# Fitting a nanobody to a lungfish lectin-like protein

The starting design is a nanobody that rests all three CDR loops and part of its framework against a lectin-like protein from Protopterus annectens.

Target sequence: MKSLVLFLSFLAVAWCTPKGLRGELHQNSTNGPQIEKTMIYGTATIHYFSTPKTFTDAEMYCRRYGRNGHLVSIHGVKLNNLVLHLVKYTHGKSTHTTWIGGMRFLQAQNYIWTDGSKWNYSKWVPGEPNNVKQKELCSEMYTGDYKPGLWNDVDCAKTRPFVCFY

Starting design: QVQLQESGGGLVQAGGSLRLSCAASGSIFPANFVGWYRQAPGKEREFVAAILLTQGGAYADSVKGRFTISRDNAKNTVYLQMNSLKPEDTAVYYCAVLKSLSQPQLYWGQGTQVTVSS

Predicted structure:
Amino acid sequence: MKSLVLFLSFLAVAWCTPKGLRGELHQNSTNGPQIEKTMIYGTATIHYFSTPKTFTDAEMYCRRYGRNGHLVSIHGVKLNNLVLHLVKYTHGKSTHTTWIGGMRFLQAQNYIWTDGSKWNYSKWVPGEPNNVKQKELCSEMYTGDYKPGLWNDVDCAKTRPFVCFY
Amino acid sequence: QVQLQESGGGLVQAGGSLRLSCAASGSIFPANFVGWYRQAPGKEREFVAAILLTQGGAYADSVKGRFTISRDNAKNTVYLQMNSLKPEDTAVYYCAVLKSLSQPQLYWGQGTQVTVSS
């Protein structure tokens, strides 16, 4: 997948400095500008996509990147803060949330990461997860002004920006 | 229109192993959540394990380290490898597929009996 360099080119310079790789990095013409941001974490790439998708669509999208792409799994405060920093809300006091890769299966008590890694860290808002009406199975991070970096469970069918890890 | 068929149940002594299979006859979405539940006599059906497509797995605390869920996409089949079985694992085991995240309802198989004798 040679496109990894293309995604990194959205770091801070819209006209893409890495190699001037072709305009495959530019927006789809019908939907207006899409914001993508990337960061290297160890040997992996953390990649934010602003186009909202359902949790499942976001996970499937991440799986198309690299050999092992998934919604991000977070195993410590350092990565949690880096993901928050990468996303950074743009305006105001509005709530902004972003999919991360945690979920639980219906009636399960335990969460899993979609990449299969061990569930060994969480940063839930106090009182979460609350699984309102048995429908809130998927995890999001608050990435705006409200409780930045803390997690919430939410209906998986909602659409959100998302972060891939690959 | 997904139909699920479990197999591989039976009688086994404590400490033994069984491998359950769940064959699906309809199309399974690439992102289908597939899982195993169990129901002991007089108890409610409880979660055992789940997998999202081909990677990772979630497990109930009571089975972690002993049970492994896996999936073979070419055969449209999900497996539950059960090791170090205990009498309290005795139950009817059901395969389940989450049809849609927007309507999180499970399609169920008919179940397969697992009996662990002491």

All structures and binding outcomes here are computed predictions, not laboratory measurements. Residues are numbered sequentially along each chain, without an antibody numbering scheme.

Binder residues F33, Y37, F47, A50, L98 and L106 gather around the aromatic ring of target F105. In CDR2, L52 lies against target M103 and T114, while CDR1 meets the target's helical T56 and M60, and L101 in CDR3 reaches target C156. Substitutions always refer to the binder.

## 1. L98F/L101A

Predicted binding with L98F/L101A worsens. The original leucines touch target F105 and C156, respectively, and without them the binder cannot be placed reliably. A ring at 98 may crowd the site, or alanine at 101 may be too short. The starting design stays.

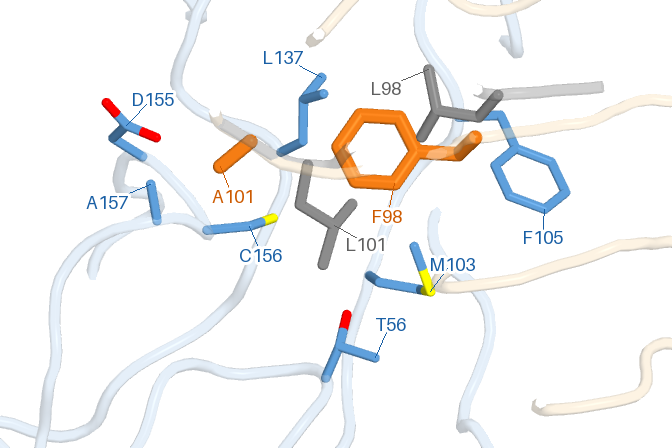
L101A and L98F near target F105 and C156, with old side chains gray, new ones orange and target residues blue. Here and below, any dashes link polar atoms that lie close in one sampled model; the text counts only contacts that most of the models share.

## 2. L53I/G56A/S102T/P104V

For L53I/G56A/S102T/P104V, the predicted verdict is favorable. Binder T102 sits more snugly against target A157 than serine does, plausibly through its extra methyl group, while I53, A56 and V104 make only light contacts. The binder also shifts, and its Y37, L98 and L106 lose their packing against target F105, so no single contact explains the gain. This becomes the best design so far.

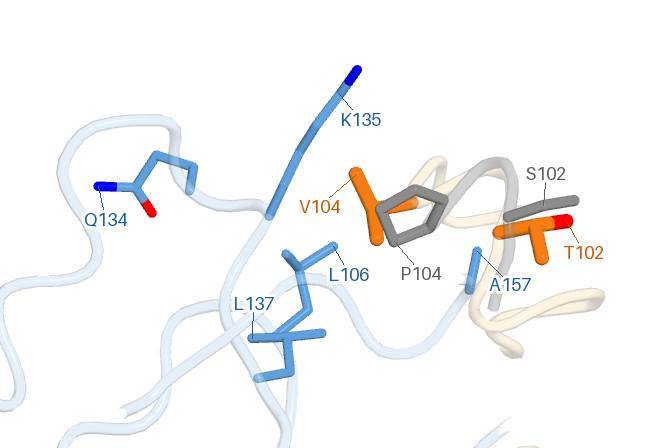
P104V and S102T beside target L106, K135, L137 and A157.

## 3. A50R/L98F/L101W

Carrying A50R/L98F/L101W, the nanobody is predicted to bind far more weakly than the best design so far. No dependable placement emerges. Binder A50 lies directly against target F105, where a long, charged arginine probably fits poorly, though the larger rings at 98 and 101 could also interfere. None is kept.

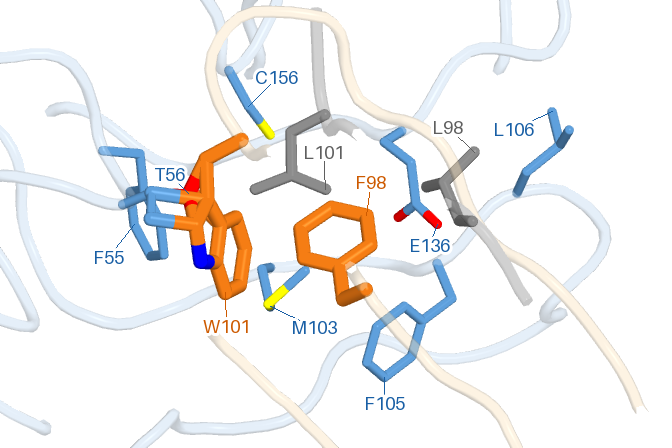
L101W and L98F with target T56, F105 and C156.

## 4. F29W/T54V/T102D/L106Y

With F29W/T54V/T102D/L106Y included, the binder is expected to fall far short of the best design so far. Its position becomes uncertain. Valine lacks the hydroxyl with which binder T54 can hydrogen-bond to the target T114 backbone, a plausible cost. The substitutions at 102 and 106 may also disturb packing against target A157 and L106, whereas binder F29 has no steady contact to lose. All four are dropped.

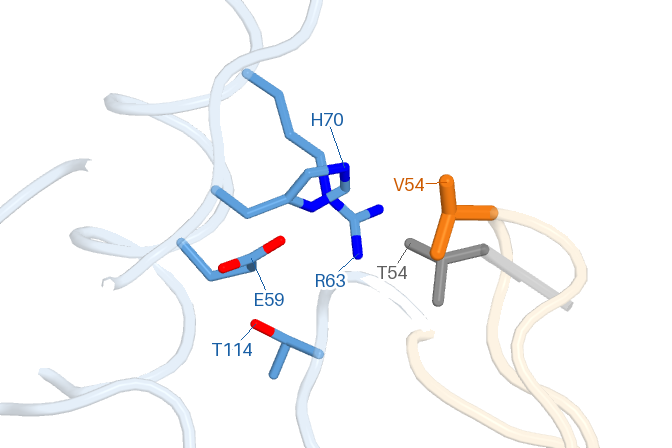
T54V among target E59, R63, H70 and T114.

## 5. A50L/A56F

Computed binding with A50L/A56F worsens sharply. Binder A50 rests on target F105, and A56 skims the target loop around I112 and T114. Both replacements are hydrophobic but much larger, so crowding is a reasonable guess, though there is no trustworthy complex to inspect. Both alanines stay.

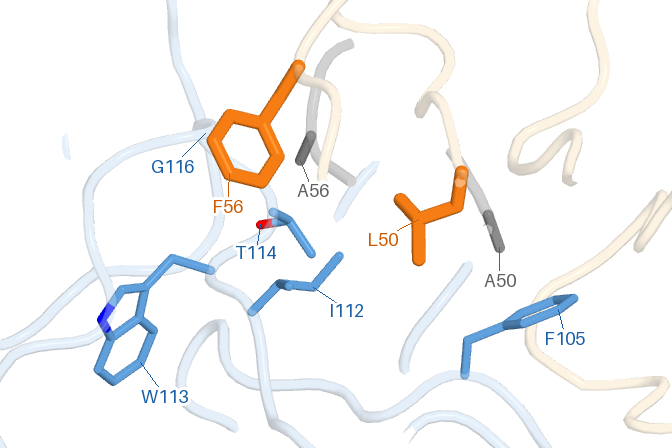
A56F and A50L near target F105, I112 and T114.

## 6. T54S/T102S

The computed verdict on T54S/T102S is favorable. Binder S54 keeps the hydrogen bond to the target T114 backbone, so that bond does not need threonine's methyl group. The restored S102 only grazes target A157, and binder F33 loses its packing against target M103. These lighter contacts do not explain the gain, but both serines carry forward.

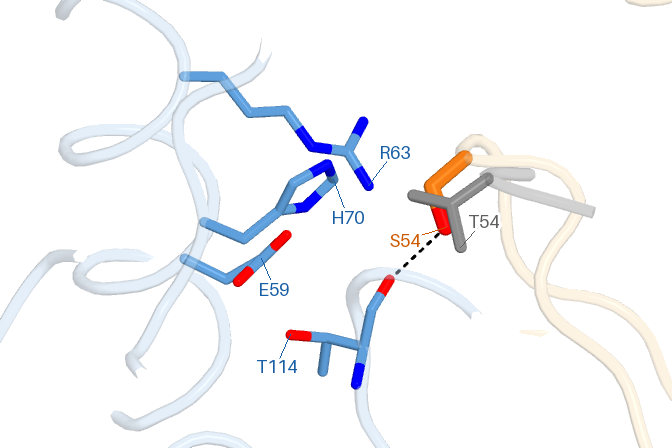
T54S with target E59, R63, H70 and T114.

## 7. L52F/S54P

With L52F/S54P, the nanobody is modelled as a weaker binder than the best design so far. Binder F52 reaches target F55 and E59 but gives up I112. Proline at 54 loses the hydrogen bond to target T114 and merely brushes R63. That loss may outweigh the added packing, and neither substitution is kept.

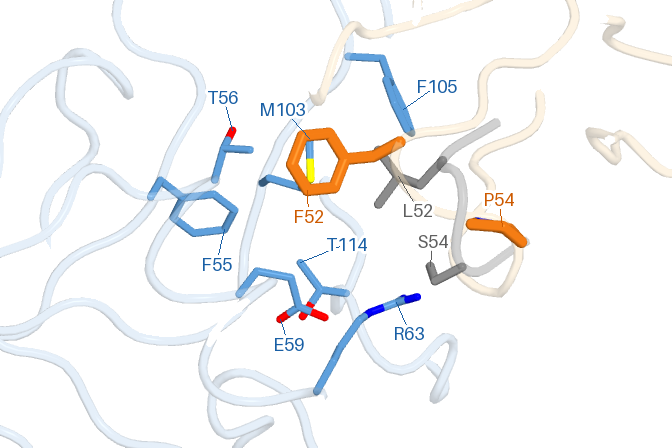
L52F and S54P near target F55, E59, R63 and T114.

## 8. A58G/L106V

With A58G/L106V in place, the design is expected to outbind the best design so far. Both residues shrink, easing off target F105 and target L106, respectively. Elsewhere, binder D61 in the framework gains a hydrogen bond to target N110, and binder L101 meets target F55. Less bulk may let the surfaces settle together. Both substitutions are retained.

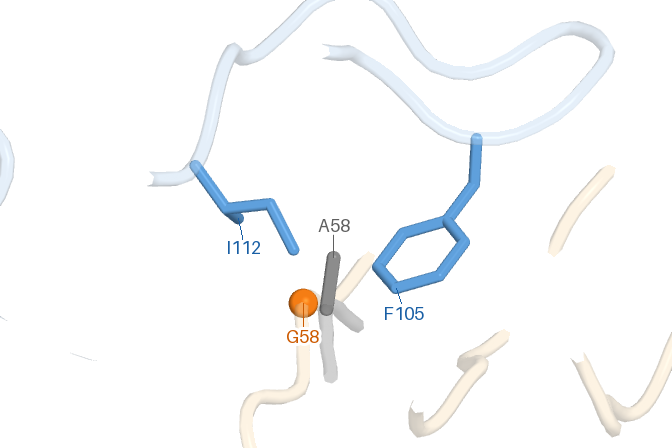
A58G beside target F105 and I112.

## 9. N32A/L52V

Predicted binding with N32A/L52V drops steeply. Position 32 loses a faint contact with target T56, and the shorter V52 still meets target M103 and F105 but no longer T114. The binder shifts, gaining contacts through I53 but losing framework contacts with target Q107 and N110. Leucine's reach may help hold the orientation. The pair is discarded.

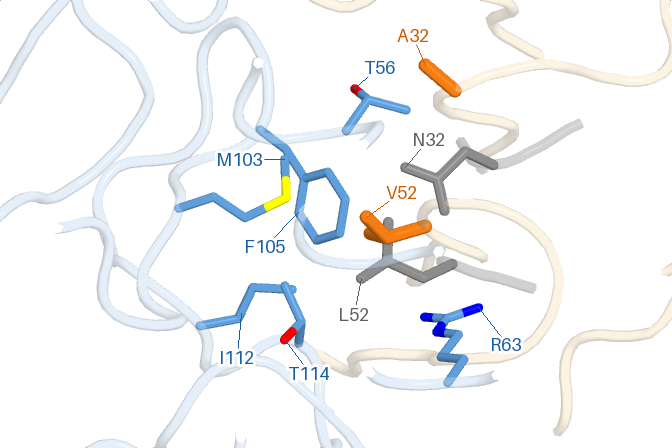
L52V and N32A with target T56, M103, F105 and T114.

## 10. F33L/A50V/G57F/S100G

For F33L/A50V/G57F/S100G, the prediction is strongly unfavorable. Binder L33 and V50 still meet target F105, F57 skims target W113 through G116, and G100 has no steady partner. The binder moves, gaining CDR3 packing but parting its L52 from target F105 and losing framework contacts with target Q107 and N110. Added bulk at 50 and 57 may force this move. None carries forward.

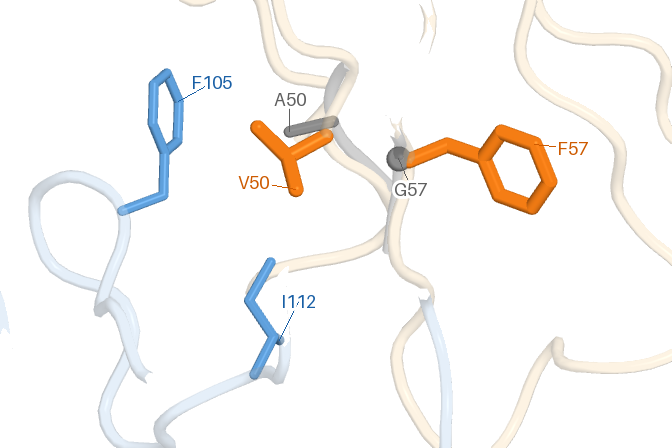
G57F and A50V near target F105 and I112, with the old binder overlaid on the new pose.

## 11. I53S/G57T

Carrying I53S/G57T, the nanobody is predicted to bind more strongly than the best design so far. Binder I53 only brushes target R63, whereas S53 hydrogen-bonds to it. A hydroxyl suits arginine's polar end, making this a plausible source of the gain, although T57 arrives with it and retains light contact with target F105 and I112. Both are kept.

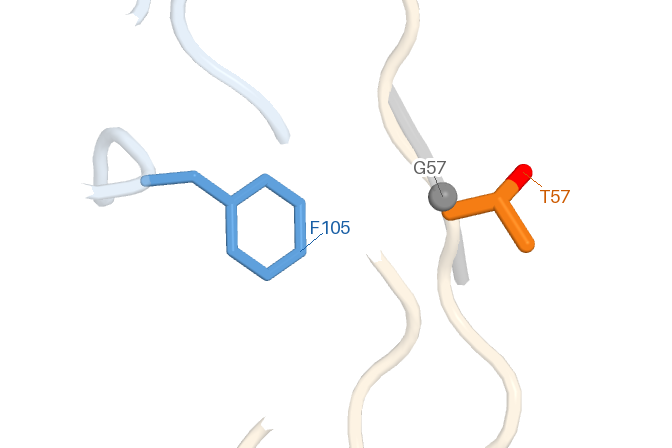
G57T beside target F105.

## 12. F33I/Q55R/L101I

With F33I/Q55R/L101I included, the binder is expected to outperform the best design so far. Position 101 trades target C156 for F55, T56, E59 and M103, and its backbone hydrogen-bonds to target T56. Isoleucine branches closer to the backbone than leucine, which may suit this largely helical surface. Binder I33 keeps target F105 but releases target L106, and position 55 has no steady contact before or after. All three carry forward.

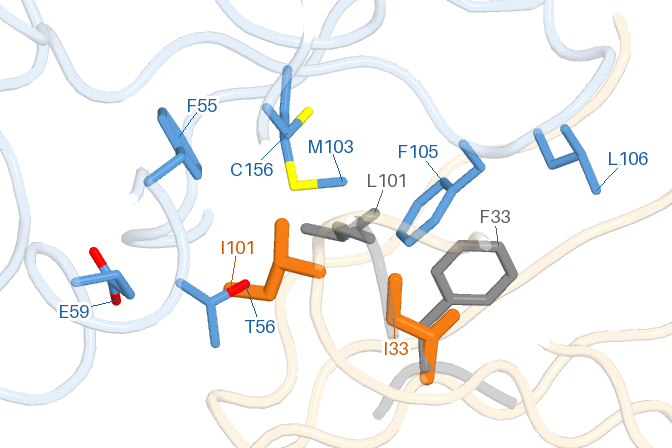
L101I and F33I among target F55, T56, E59, M103 and F105.

## 13. P30S/I101L/Q103S

Modelled binding with P30S/I101L/Q103S worsens. Leucine at 101 returns toward target C156, losing T56 and E59. Binder S30 loses proline's light touch on target M60 and R63. Binder S103 gives up glutamine's hydrogen bonds to the target R104 and L106 backbone, along with nearby packing. Any of these losses could contribute, and the set is dropped.

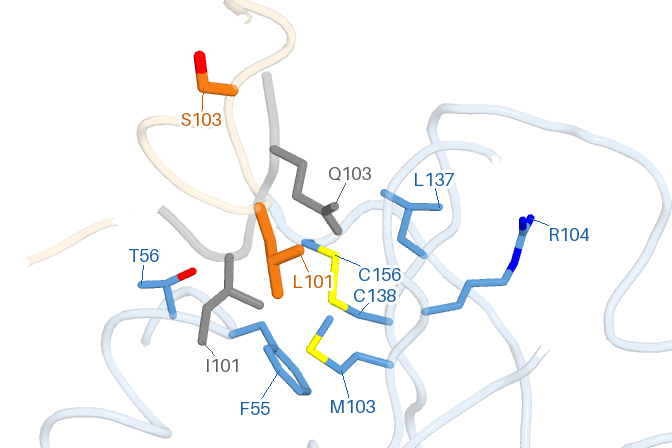
I101L and Q103S near target F55, T56, R104 and C156.

## 14. K99L/Q103S

The predicted verdict on K99L/Q103S is neutral. Position 99 has no steady target contact either way. Binder S103 again loses glutamine's contacts, but binder S102 gains hydrogen bonds to the target T56 and C156 backbone, perhaps compensating. This suggests that Q103S alone may not explain the previous setback. The best design so far is unchanged.

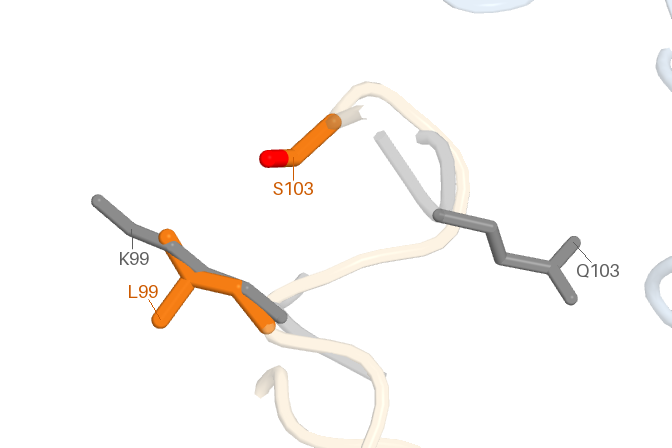
Q103S and K99L, with the old binder overlaid on the new pose and no target residue near enough to draw.

## 15. L52Y/S53H/G58Q

Carrying L52Y/S53H/G58Q, the nanobody is predicted to be a far weaker binder than the best design so far. No reliable arrangement is found. Larger polar side chains may disrupt binder L52's mostly hydrophobic seat, S53's bond to target R63, or G58's approach to target F105 and I112. None is retained.

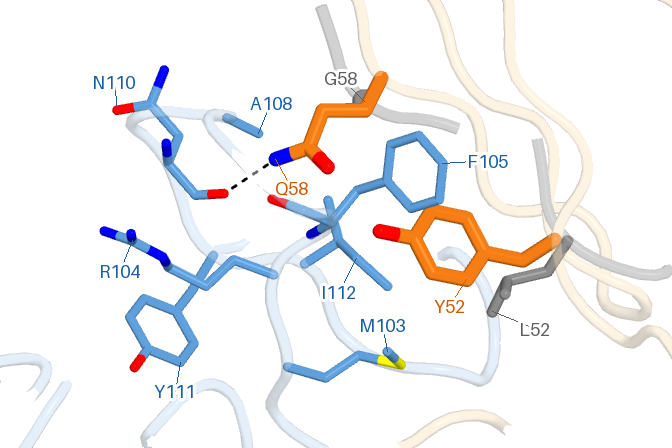
L52Y and G58Q with target M103, F105, N110 and I112.

## The final design and the target's preferences

Design 12 is the overall best, with far better predicted binding than the start. It carries F33I/L53S/T54S/Q55R/G56A/G57T/A58G/L101I/P104V/L106V.

Final sequence: QVQLQESGGGLVQAGGSLRLSCAASGSIFPANIVGWYRQAPGKEREFVAAILSSRATGYADSVKGRFTISRDNAKNTVYLQMNSLKPEDTAVYYCAVLKSISQVQVYWGQGTQVTVSS

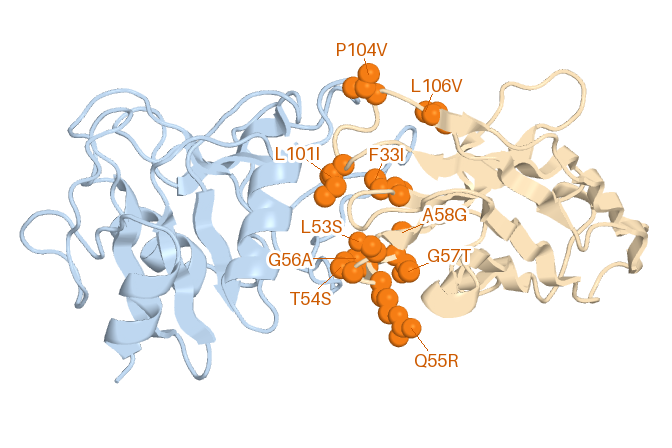
The final complex, with the target pale blue, the binder pale orange and side chains that differ from the start as orange spheres.

The predictions favor a hydrophobic cradle for target F105, built from binder I33, F47, A50 and L52, with I101 against the target's helical F55, T56 and E59. Around it, they favor small hydroxyl side chains at binder 53 and 54, bonding to target R63 and the T114 backbone. Binder Y37, D61 and Q103 add hydrogen bonds, though Q103 appears replaceable.

They disfavor designs that enlarge binder A50, replace L52, remove the hydroxyl at 54, put phenylalanine at 98, or add bulky side chains at 56 through 58. Because substitutions always arrive in groups, each of these preferences is an inference. Overall, the predictions favor a compact CDR2 with well-placed hydrogen bonds over added bulk.